# Substitutions in a nanobody designed against ClpS

The target, the ATP-dependent Clp protease adaptor ClpS from Phycisphaerales: MASTKTQTNPETSTDQPVPWNVVLLDDDEHSYEYVIRMMQELFGHSIERAFQIAKTVDTEGRVICLTTHKEHAELKRDQILAYGRDPIMEESKGSMSAIIEPAEFGGEDDDTTE

The starting nanobody (VHH): EVQLVESGGGTVQPGGSLRLSCEVSGTGIRIIFMGWDRQAPGKQRELVATIFSGGGIIYADSVKGRFAISRDKDKNTVYLEMNNLKPEDTAVYYCDVRYSRGGSPGAIESWGQGTQVTVSS

The two are predicted to dock like this:
Amino acid sequence: MASTKTQTNPETSTDQPVPWNVVLLDDDEHSYEYVIRMMQELFGHSIERAFQIAKTVDTEGRVICLTTHKEHAELKRDQILAYGRDPIMEESKGSMSAIIEPAEFGGEDDDTTE
Amino acid sequence: EVQLVESGGGTVQPGGSLRLSCEVSGTGIRIIFMGWDRQAPGKQRELVATIFSGGGIIYADSVKGRFAISRDKDKNTVYLEMNNLKPEDTAVYYCDVRYSRGGSPGAIESWGQGTQVTVSS
Repeated sequence: MASTKTQTNPETSTDQPVPWNVVLLDDDEHSYEYVIRMMQELFGHSIERAFQIAKTVDTEGRVICLTTHKEHAELKRDQILAYGRDPIMEESKGSMSAIIEPAEFGGEDDDTTE
Repeated sequence: EVQLVESGGGTVQPGGSLRLSCEVSGTGIRIIFMGWDRQAPGKQRELVATIFSGGGIIYADSVKGRFAISRDKDKNTVYLEMNNLKPEDTAVYYCDVRYSRGGSPGAIESWGQGTQVTVSS
């Protein structure tokens, strides 16, 4: 994984930046309702997309929430990490986990609604 | 393995109402969510409404305010009250259930056979 702190933006305005994925990681401390609300509030996803994201993370243990420029991905990851506990889950003590990772070629925002 | 028994479909005029039900039978299961998808001819299956085990509810934007989902907590039955029906609501409606079995890892999602709803203008 490339270091995120070494590149202070040489002339990137004319180049295609390497896209990054914001990845939500599953746990047993957060409900479907929590994930759906978070996806709508932080990412502006439609209810249908947010529900699909919740089902995917539940089934696969991880899901891409957004593919974007690195600095934006870092912001969105930090927003997930700061979102807080799930008030309807007694076991929930804090936010869900999230990471960023470089997208494999051609990564773009998943803009398709079903 | 669970069995889903759907009922309540039919043909109505625009502005009419229907009530769908879906009974989920099986032993040793814990329901995660129950709800309804629909598929019109030539279109992709889409969300209609879902009720979660914790009581939260979601609706597709196209049905919000017209449809109401509810669950009988003493049995595994979900209901969809469909009011002010429009021709665009014509579709096959599928009960959609996600559940886990006691003692088994993972969750299973199952759909019913579907019930036709036709809103003829």

The site was largely helical, with a hydrophobic patch formed by the target's Tyr32, Ile36, Ile47 and Phe51 and polar residues including Glu33, Glu48, Lys55, Asp58 and Thr59. The starting binder met the patch with CDR1, CDR2 and framework Leu47, while CDR3 reached Lys55 and Asp58. Numbering is sequential along each chain and follows no antibody scheme.

All structures and binding outcomes here are predictions, with no affinity measurements behind them. Each mutant was made from the running best and compared with it.

## Phe33→Lys

The binder's Phe33, in CDR1, lay against the target's Tyr32, Phe51 and Lys55. With lysine there, the nanobody was far less likely to bind, by the model, and could not be placed reliably. The substitution probably removed useful aromatic packing while bringing a positive charge near the target's Lys55.

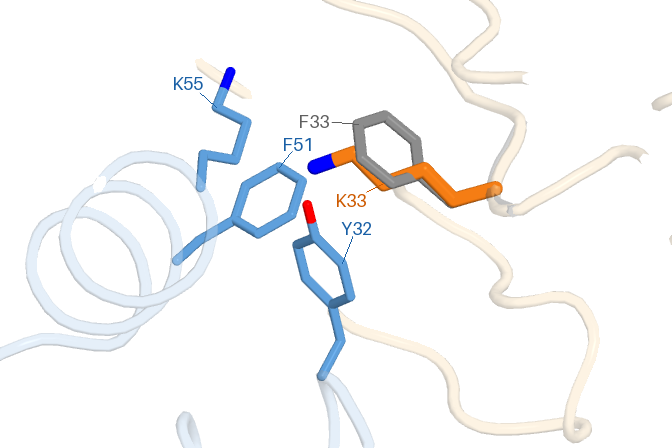
Phe33→Lys overlaid on the earlier pose beside Tyr32, Phe51 and Lys55, with the old side chain gray, the new one orange and target residues blue. Here and below, any dashes link polar atoms that lie close in one sampled model; the discussion ignores those that don't recur across predictions.

## Arg98→Met

In CDR3, Arg98 hydrogen-bonded to the target's Tyr32 and Thr59 and formed a salt bridge with Asp58. The modelled interface improved with methionine, and this mutant became the running best.

Met98 rested against the target's Lys55 and Thr59. Elsewhere in the binder, Asp96 gained a salt bridge to Lys55, Glu109 packed against that lysine, and Ala107 met Asp58. A neutral, flexible chain may suit the hydrocarbon stem of Lys55 and let the binder's acids gather around its tip.

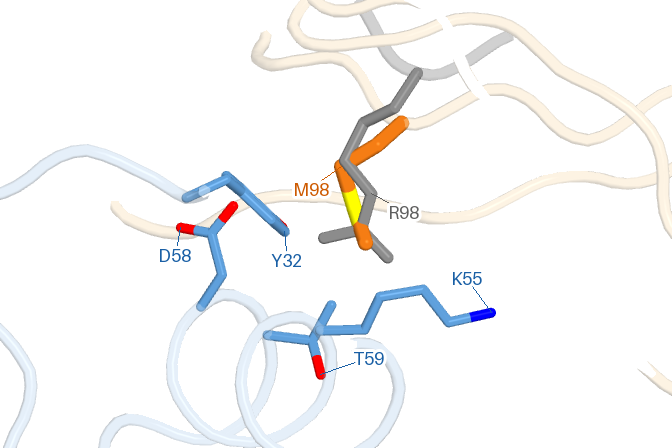
Arg98→Met with the target's Tyr32, Lys55, Asp58 and Thr59.

## Gly106→Leu

Gly106 in CDR3 only grazed the target's Asp58. Leucine made the modelled interface deteriorate sharply, leaving no dependable pose. The loop may need glycine's backbone freedom, or may lack room for a side chain here.

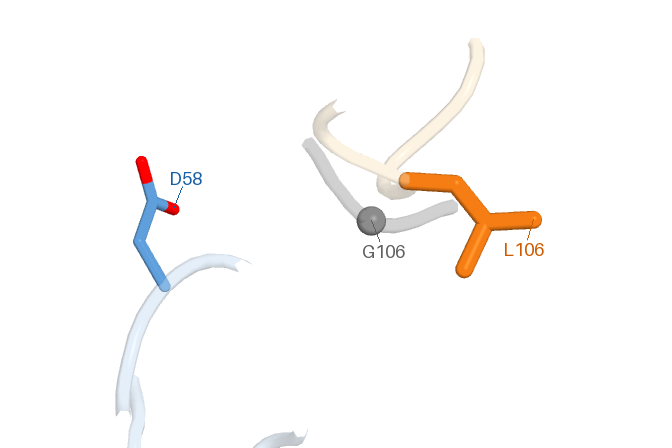
Gly106→Leu superimposed on the earlier pose, near the target's Asp58.

## Ser100→Arg/Ala107→Ser

Of these CDR3 residues, Ser100 had no lasting contact and Ala107 touched the target's Asp58. By the model, the double mutant was more likely to bind, and both substitutions were carried forward.

Arg100 formed salt bridges with the target's Asp28 and Asp58, while Ser107 kept the packing against Asp58 and added a hydrogen bond. Both suit an acidic surface, though their separate contributions were not resolved.

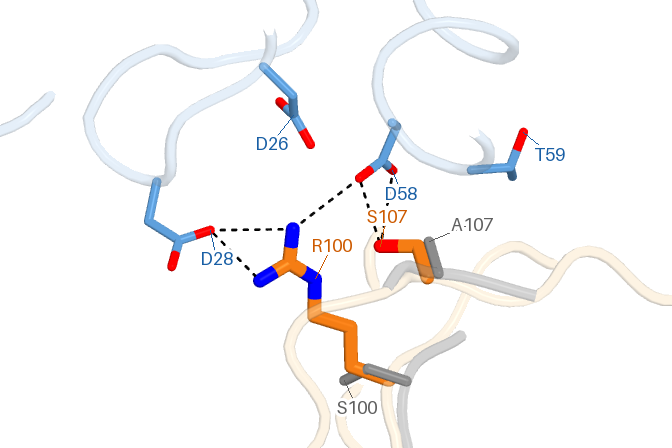
Ser100→Arg/Ala107→Ser with the target's Asp26, Asp28, Asp58 and Thr59.

## Gly102→Arg

Gly102, also in CDR3, had no consistent contact with the target. The modelled interface was essentially unchanged by arginine, so the running best stayed. Arg102 found no partner either, suggesting that extra positive charge does little unless it reaches an acid.

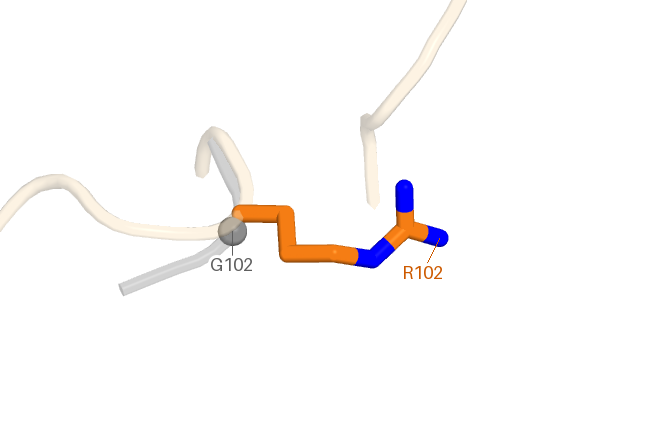
Gly102→Arg, with no target residue close enough to draw.

## Phe33→Asp/Glu109→Asp

The binder's Phe33 contacted the target's Tyr32, Phe51 and Lys55, and Glu109 in CDR3 lay along Lys55 and paired with its charge. This mutant was much less likely to bind, by the model, and had no trustworthy placement. Losing the ring was a plausible cause, although the shorter acid at 109 could also have contributed.

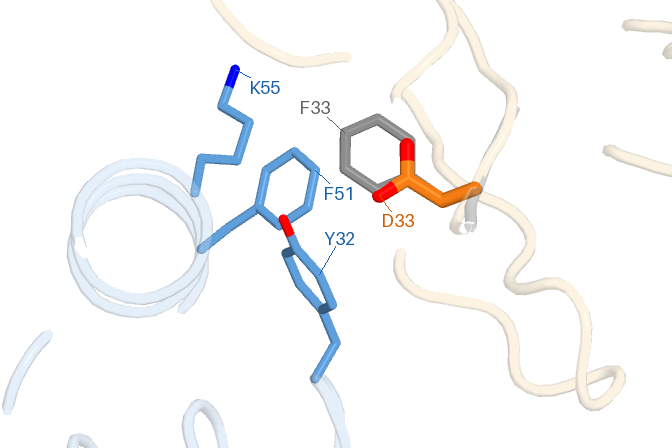
Phe33→Asp from this mutant, overlaid on the earlier pose with the target's Tyr32, Phe51 and Lys55.

## Ser107→Lys/Glu109→Trp

Ser107 hydrogen-bonded to the target's Asp58, and Glu109 formed a salt bridge with Lys55. Replacing both caused a large deterioration in the modelled interface.

Lys107 did pair with Asp58, and Trp109 leaned on Lys55, but tryptophan could not replace the salt bridge. The binder's Asp96 and Met98 also lost Lys55, and Arg100 lost Asp58. The larger side chains seem to have disrupted more than they added.

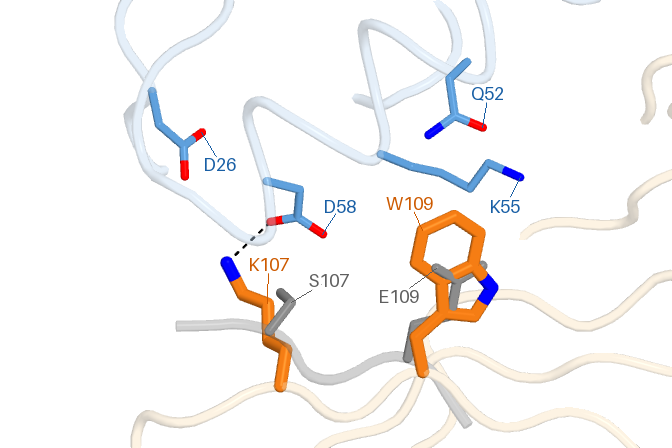
Ser107→Lys/Glu109→Trp with the target's Asp26, Gln52, Lys55 and Asp58.

## Phe52→Tyr

Phe52 in CDR2 sat among the target's Tyr32, Glu33, Ile36 and Phe51. Adding a hydroxyl left the nanobody far less likely to bind, by the model. Tyr52 retained Tyr32 and Glu33 but lost Ile36 and Phe51. The hydrophobic part of the site probably could not accommodate the polar tip, displacing the ring.

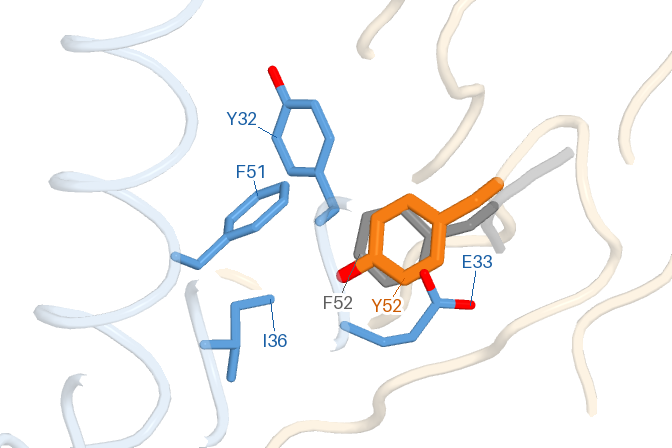
Phe52→Tyr with the target's Tyr32, Glu33, Ile36 and Phe51.

## Tyr59→Arg

The binder's Tyr59, in CDR2, brushed the target's Ile47. With arginine it was about as likely to bind, by the model, and the substitution was not kept. Arg59 made the same marginal contact, consistent with a position on the rim.

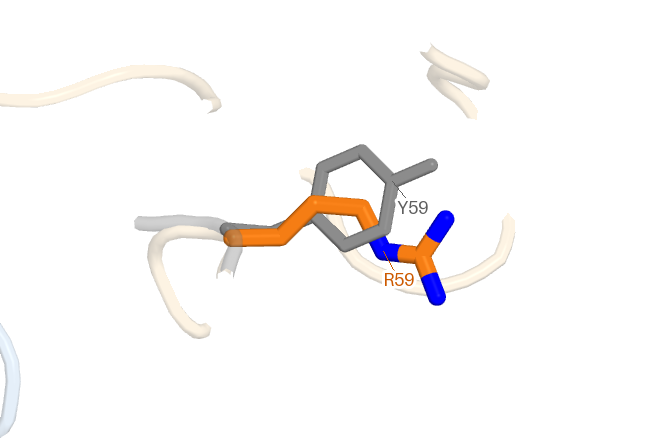
Tyr59→Arg, with no target residue near enough to be shown.

## Ser107→Tyr

Ser107 nestled against the target's Asp58 and hydrogen-bonded to it. The modelled interface deteriorated severely with tyrosine, and no reliable pose emerged. Tyrosine also offers a hydroxyl, but its ring was presumably too bulky for a space that had accepted alanine and serine.

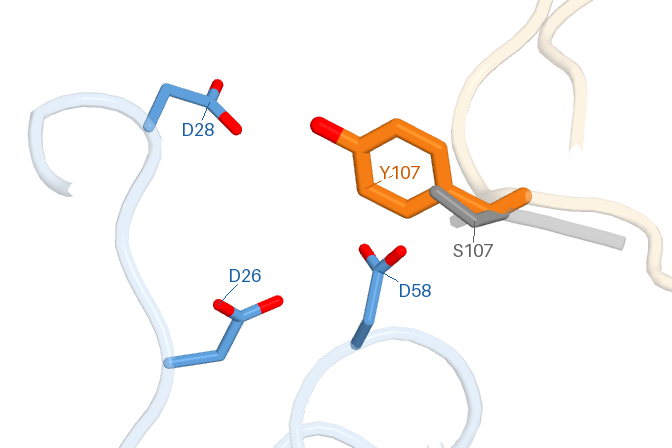
Ser107→Tyr laid over the earlier pose, with the target's Asp26, Asp28 and Asp58.

## Ile32→Tyr/Arg100→Lys

The binder's Ile32, in CDR1, touched the target's Tyr32, while Arg100 bridged Asp28 and Asp58. Together, the substitutions made binding less likely, by the model.

The new tyrosine only skimmed the target's Tyr32 and Asp58, and Lys100 paired with Asp28 alone, although the binder's Gly56 regained a backbone hydrogen bond to Glu33 seen in the starting design. Lysine may span the acids less well than arginine's broad guanidinium, but the poorer packing at 32 could equally have mattered.

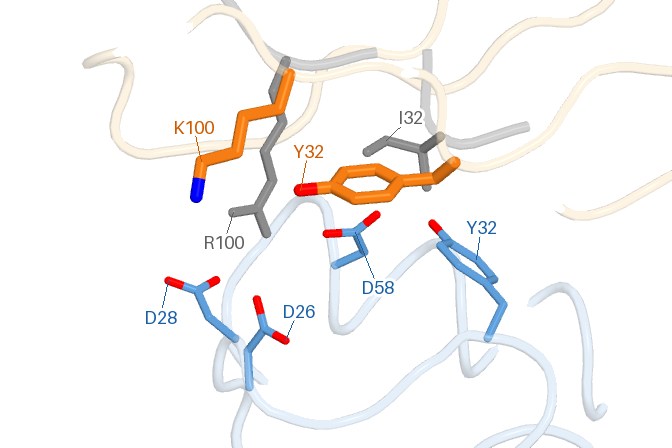
Ile32→Tyr/Arg100→Lys with the target's Asp26, Asp28, Tyr32 and Asp58.

## Ile58→Gln

Ile58 in CDR2 covered the target's Ile36, Ile47 and Phe51. Glutamine made the modelled interface deteriorate markedly. Gln58 kept only Ile47, and the binder's Leu47 lost contact with Glu48. A polar amide was probably a poor match for this greasy surface.

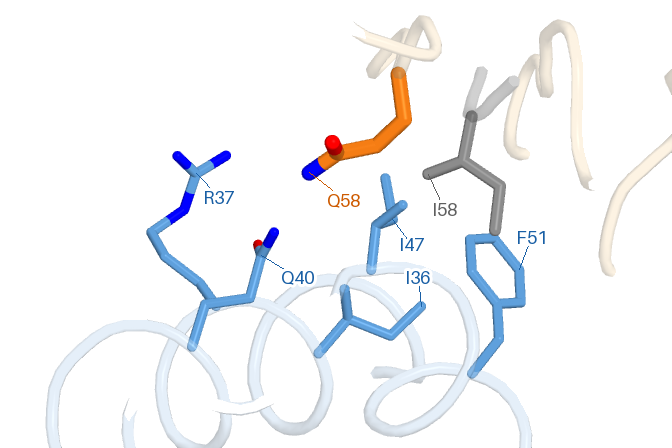
Ile58→Gln with the target's Ile36, Arg37, Gln40, Ile47 and Phe51.

## Met98→Asp

Met98 lay against the target's Lys55 and Thr59. By the model, the aspartate mutant was far less likely to bind. Asp98 hydrogen-bonded to the target's Tyr32, and Gly56 again bonded to Glu33, but the new carboxylate sat close to the target's Asp58. Repulsion and lost packing likely outweighed those hydrogen bonds.

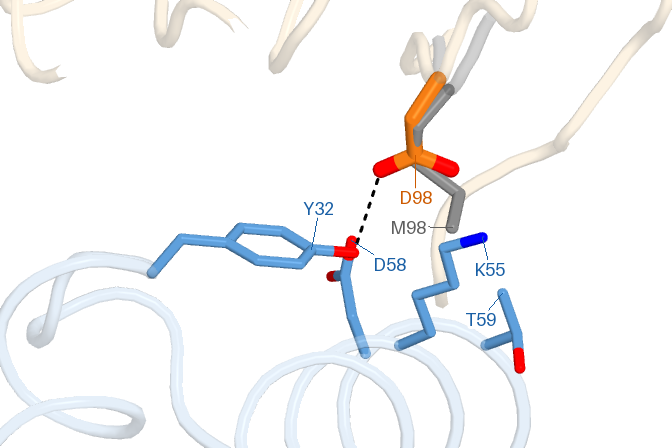
Met98→Asp with the target's Tyr32, Lys55, Asp58 and Thr59.

## Phe52→Ile/Glu109→Tyr

Phe52 contacted the target's Tyr32, Glu33, Ile36 and Phe51, and Glu109 paired with Lys55. The modelled interface deteriorated greatly in this mutant.

Ile52 reached only Glu33, and Tyr109 scarcely met Lys55. The binder also lost Asp96's salt bridge to Lys55 and Ser107's packing against Asp58. Both the hydrophobic and the charged contacts suffered, so neither substitution could be singled out.

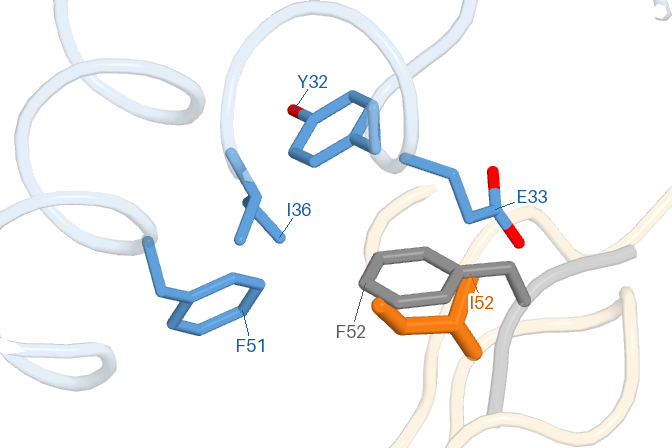
Phe52→Ile from this mutant, with the target's Tyr32, Glu33, Ile36 and Phe51.

## Gly56→Leu/Tyr59→Lys

In the running best, these CDR2 residues made only glancing contacts, Gly56 with the target's Glu33 and Tyr59 with Ile47. The pair of substitutions left the nanobody much less likely to bind, by the model.

Leu56 pressed against Glu33, while the binder's Phe52 lost Glu33 and Ile36. Lys59 stayed marginal. Since arginine had been tolerated at 59, crowding by leucine was the likelier cause, though it was not tested alone.

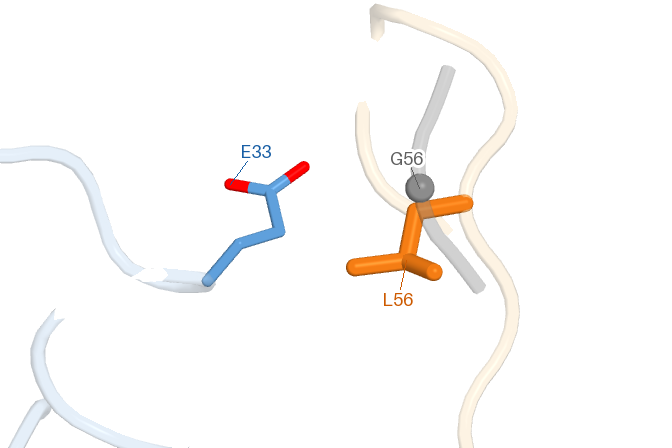
Gly56→Leu from this mutant, beside the target's Glu33.

## Ile32→Ser/Gly54→Met

The binder's Ile32 touched the target's Tyr32, and Gly54 in CDR2 had no stable contact. The modelled interface improved, making this mutant the running best.

Ser32 still met Tyr32, Met54 reached Ile88 and Met89 in a target loop, and Gly56 recovered its backbone hydrogen bond to Glu33. Extending the hydrophobic contact is an attractive explanation, but serine's share of the gain remained unknown.

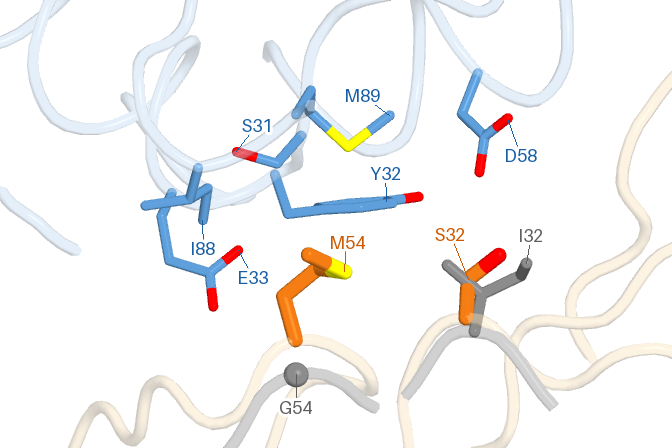
Ile32→Ser/Gly54→Met with the target's Ser31, Tyr32, Glu33, Asp58, Ile88 and Met89.

## Phe33→Ile/Phe52→Asn

Both binder rings contacted the target's Tyr32 and Phe51, with Phe33 also reaching Lys55 and Phe52 reaching Glu33 and Ile36. Without them, binding was far less likely, by the model, and the pose was uncertain. A branched aliphatic chain and a small amide apparently could not reproduce their broad packing.

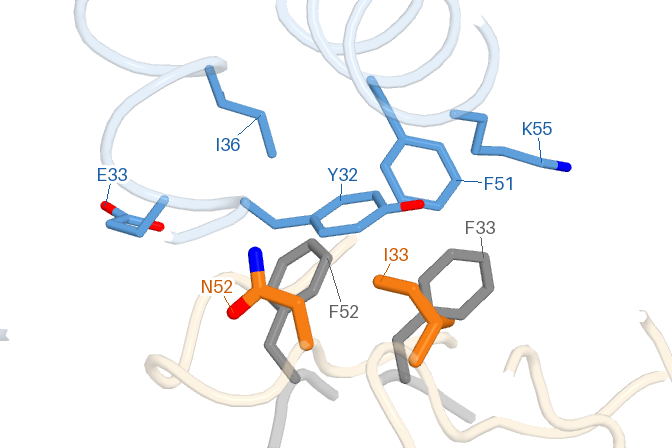
Phe33→Ile/Phe52→Asn with the target's Tyr32, Glu33, Ile36, Phe51 and Lys55.

## Phe33→Asp

Here Phe33, still against the target's Tyr32, Phe51 and Lys55, was replaced on its own. The modelled interface deteriorated drastically, with no credible pose. Aspartate was therefore damaging even with Glu109 intact. Since both charges fared badly at 33, loss of the ring was the simplest explanation.

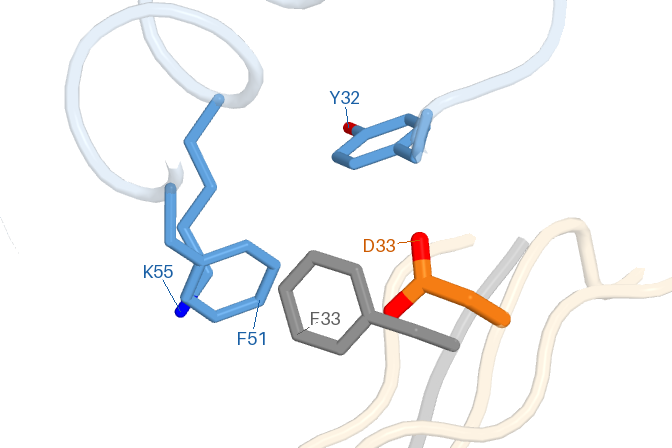
Phe33→Asp with the target's Tyr32, Phe51 and Lys55.

## Phe52→Val/Ser107→Arg

Phe52 sat among the target's Tyr32, Glu33, Ile36 and Phe51, and Ser107 hydrogen-bonded to Asp58. This combination was far less likely to bind, by the model.

Val52 lost Ile36 and Phe51. Arg107 formed a salt bridge with Asp58, but the binder's Arg100 lost its own, and Met98 left Lys55. The same losses had accompanied Lys107, suggesting that a long cation here competes with Arg100, although neither was tested alone.

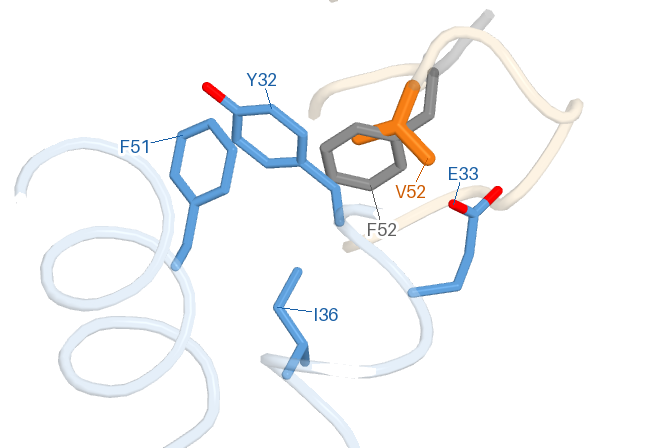
Phe52→Val from this mutant, with the target's Tyr32, Glu33, Ile36 and Phe51.

## The final design and what the target wants

The overall best carried Ile32→Ser/Gly54→Met/Arg98→Met/Ser100→Arg/Ala107→Ser. By the model, it was far more likely to bind than the starting nanobody, and its interface was predicted with confidence.

Final sequence: EVQLVESGGGTVQPGGSLRLSCEVSGTGIRISFMGWDRQAPGKQRELVATIFSMGGIIYADSVKGRFAISRDKDKNTVYLEMNNLKPEDTAVYYCDVMYRRGGSPGSIESWGQGTQVTVSS

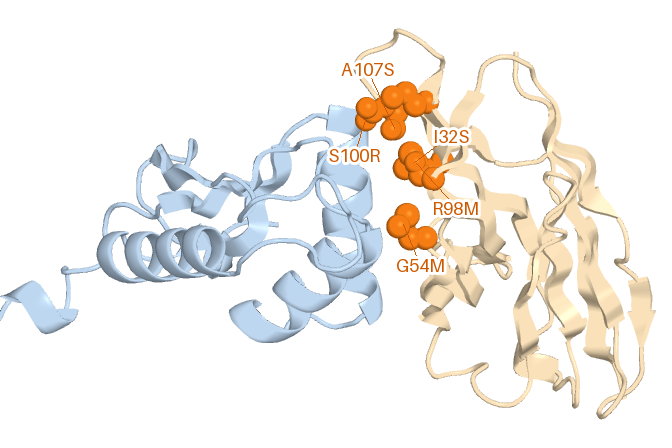
The final complex, with the target pale blue, the binder pale orange and side chains that differ from the start as orange spheres.

The predictions favored a hydrophobic core over the target's Tyr32, Ile36, Ile47 and Phe51, built from the binder's Phe33, Phe52 and Ile58 and flanked by Leu47 and Thr50. They also favored Met54 reaching the target's Ile88 and Met89, in combination with Ser32.

In CDR3, they favored neutral Met98 and acidic Asp96 and Glu109 around the target's Lys55, with Arg100 spanning Asp28 and Asp58 and a small serine at 107 bonding to Asp58.

They argued against charge at binder position 33, polar groups at 52 or 58, an acid at 98, and bulk at 106, 107 and probably 56. Arginine at 59 or 102 made little difference. Overall, the predictions favored new contacts that left the aromatic packing and the CDR3 salt bridges in place.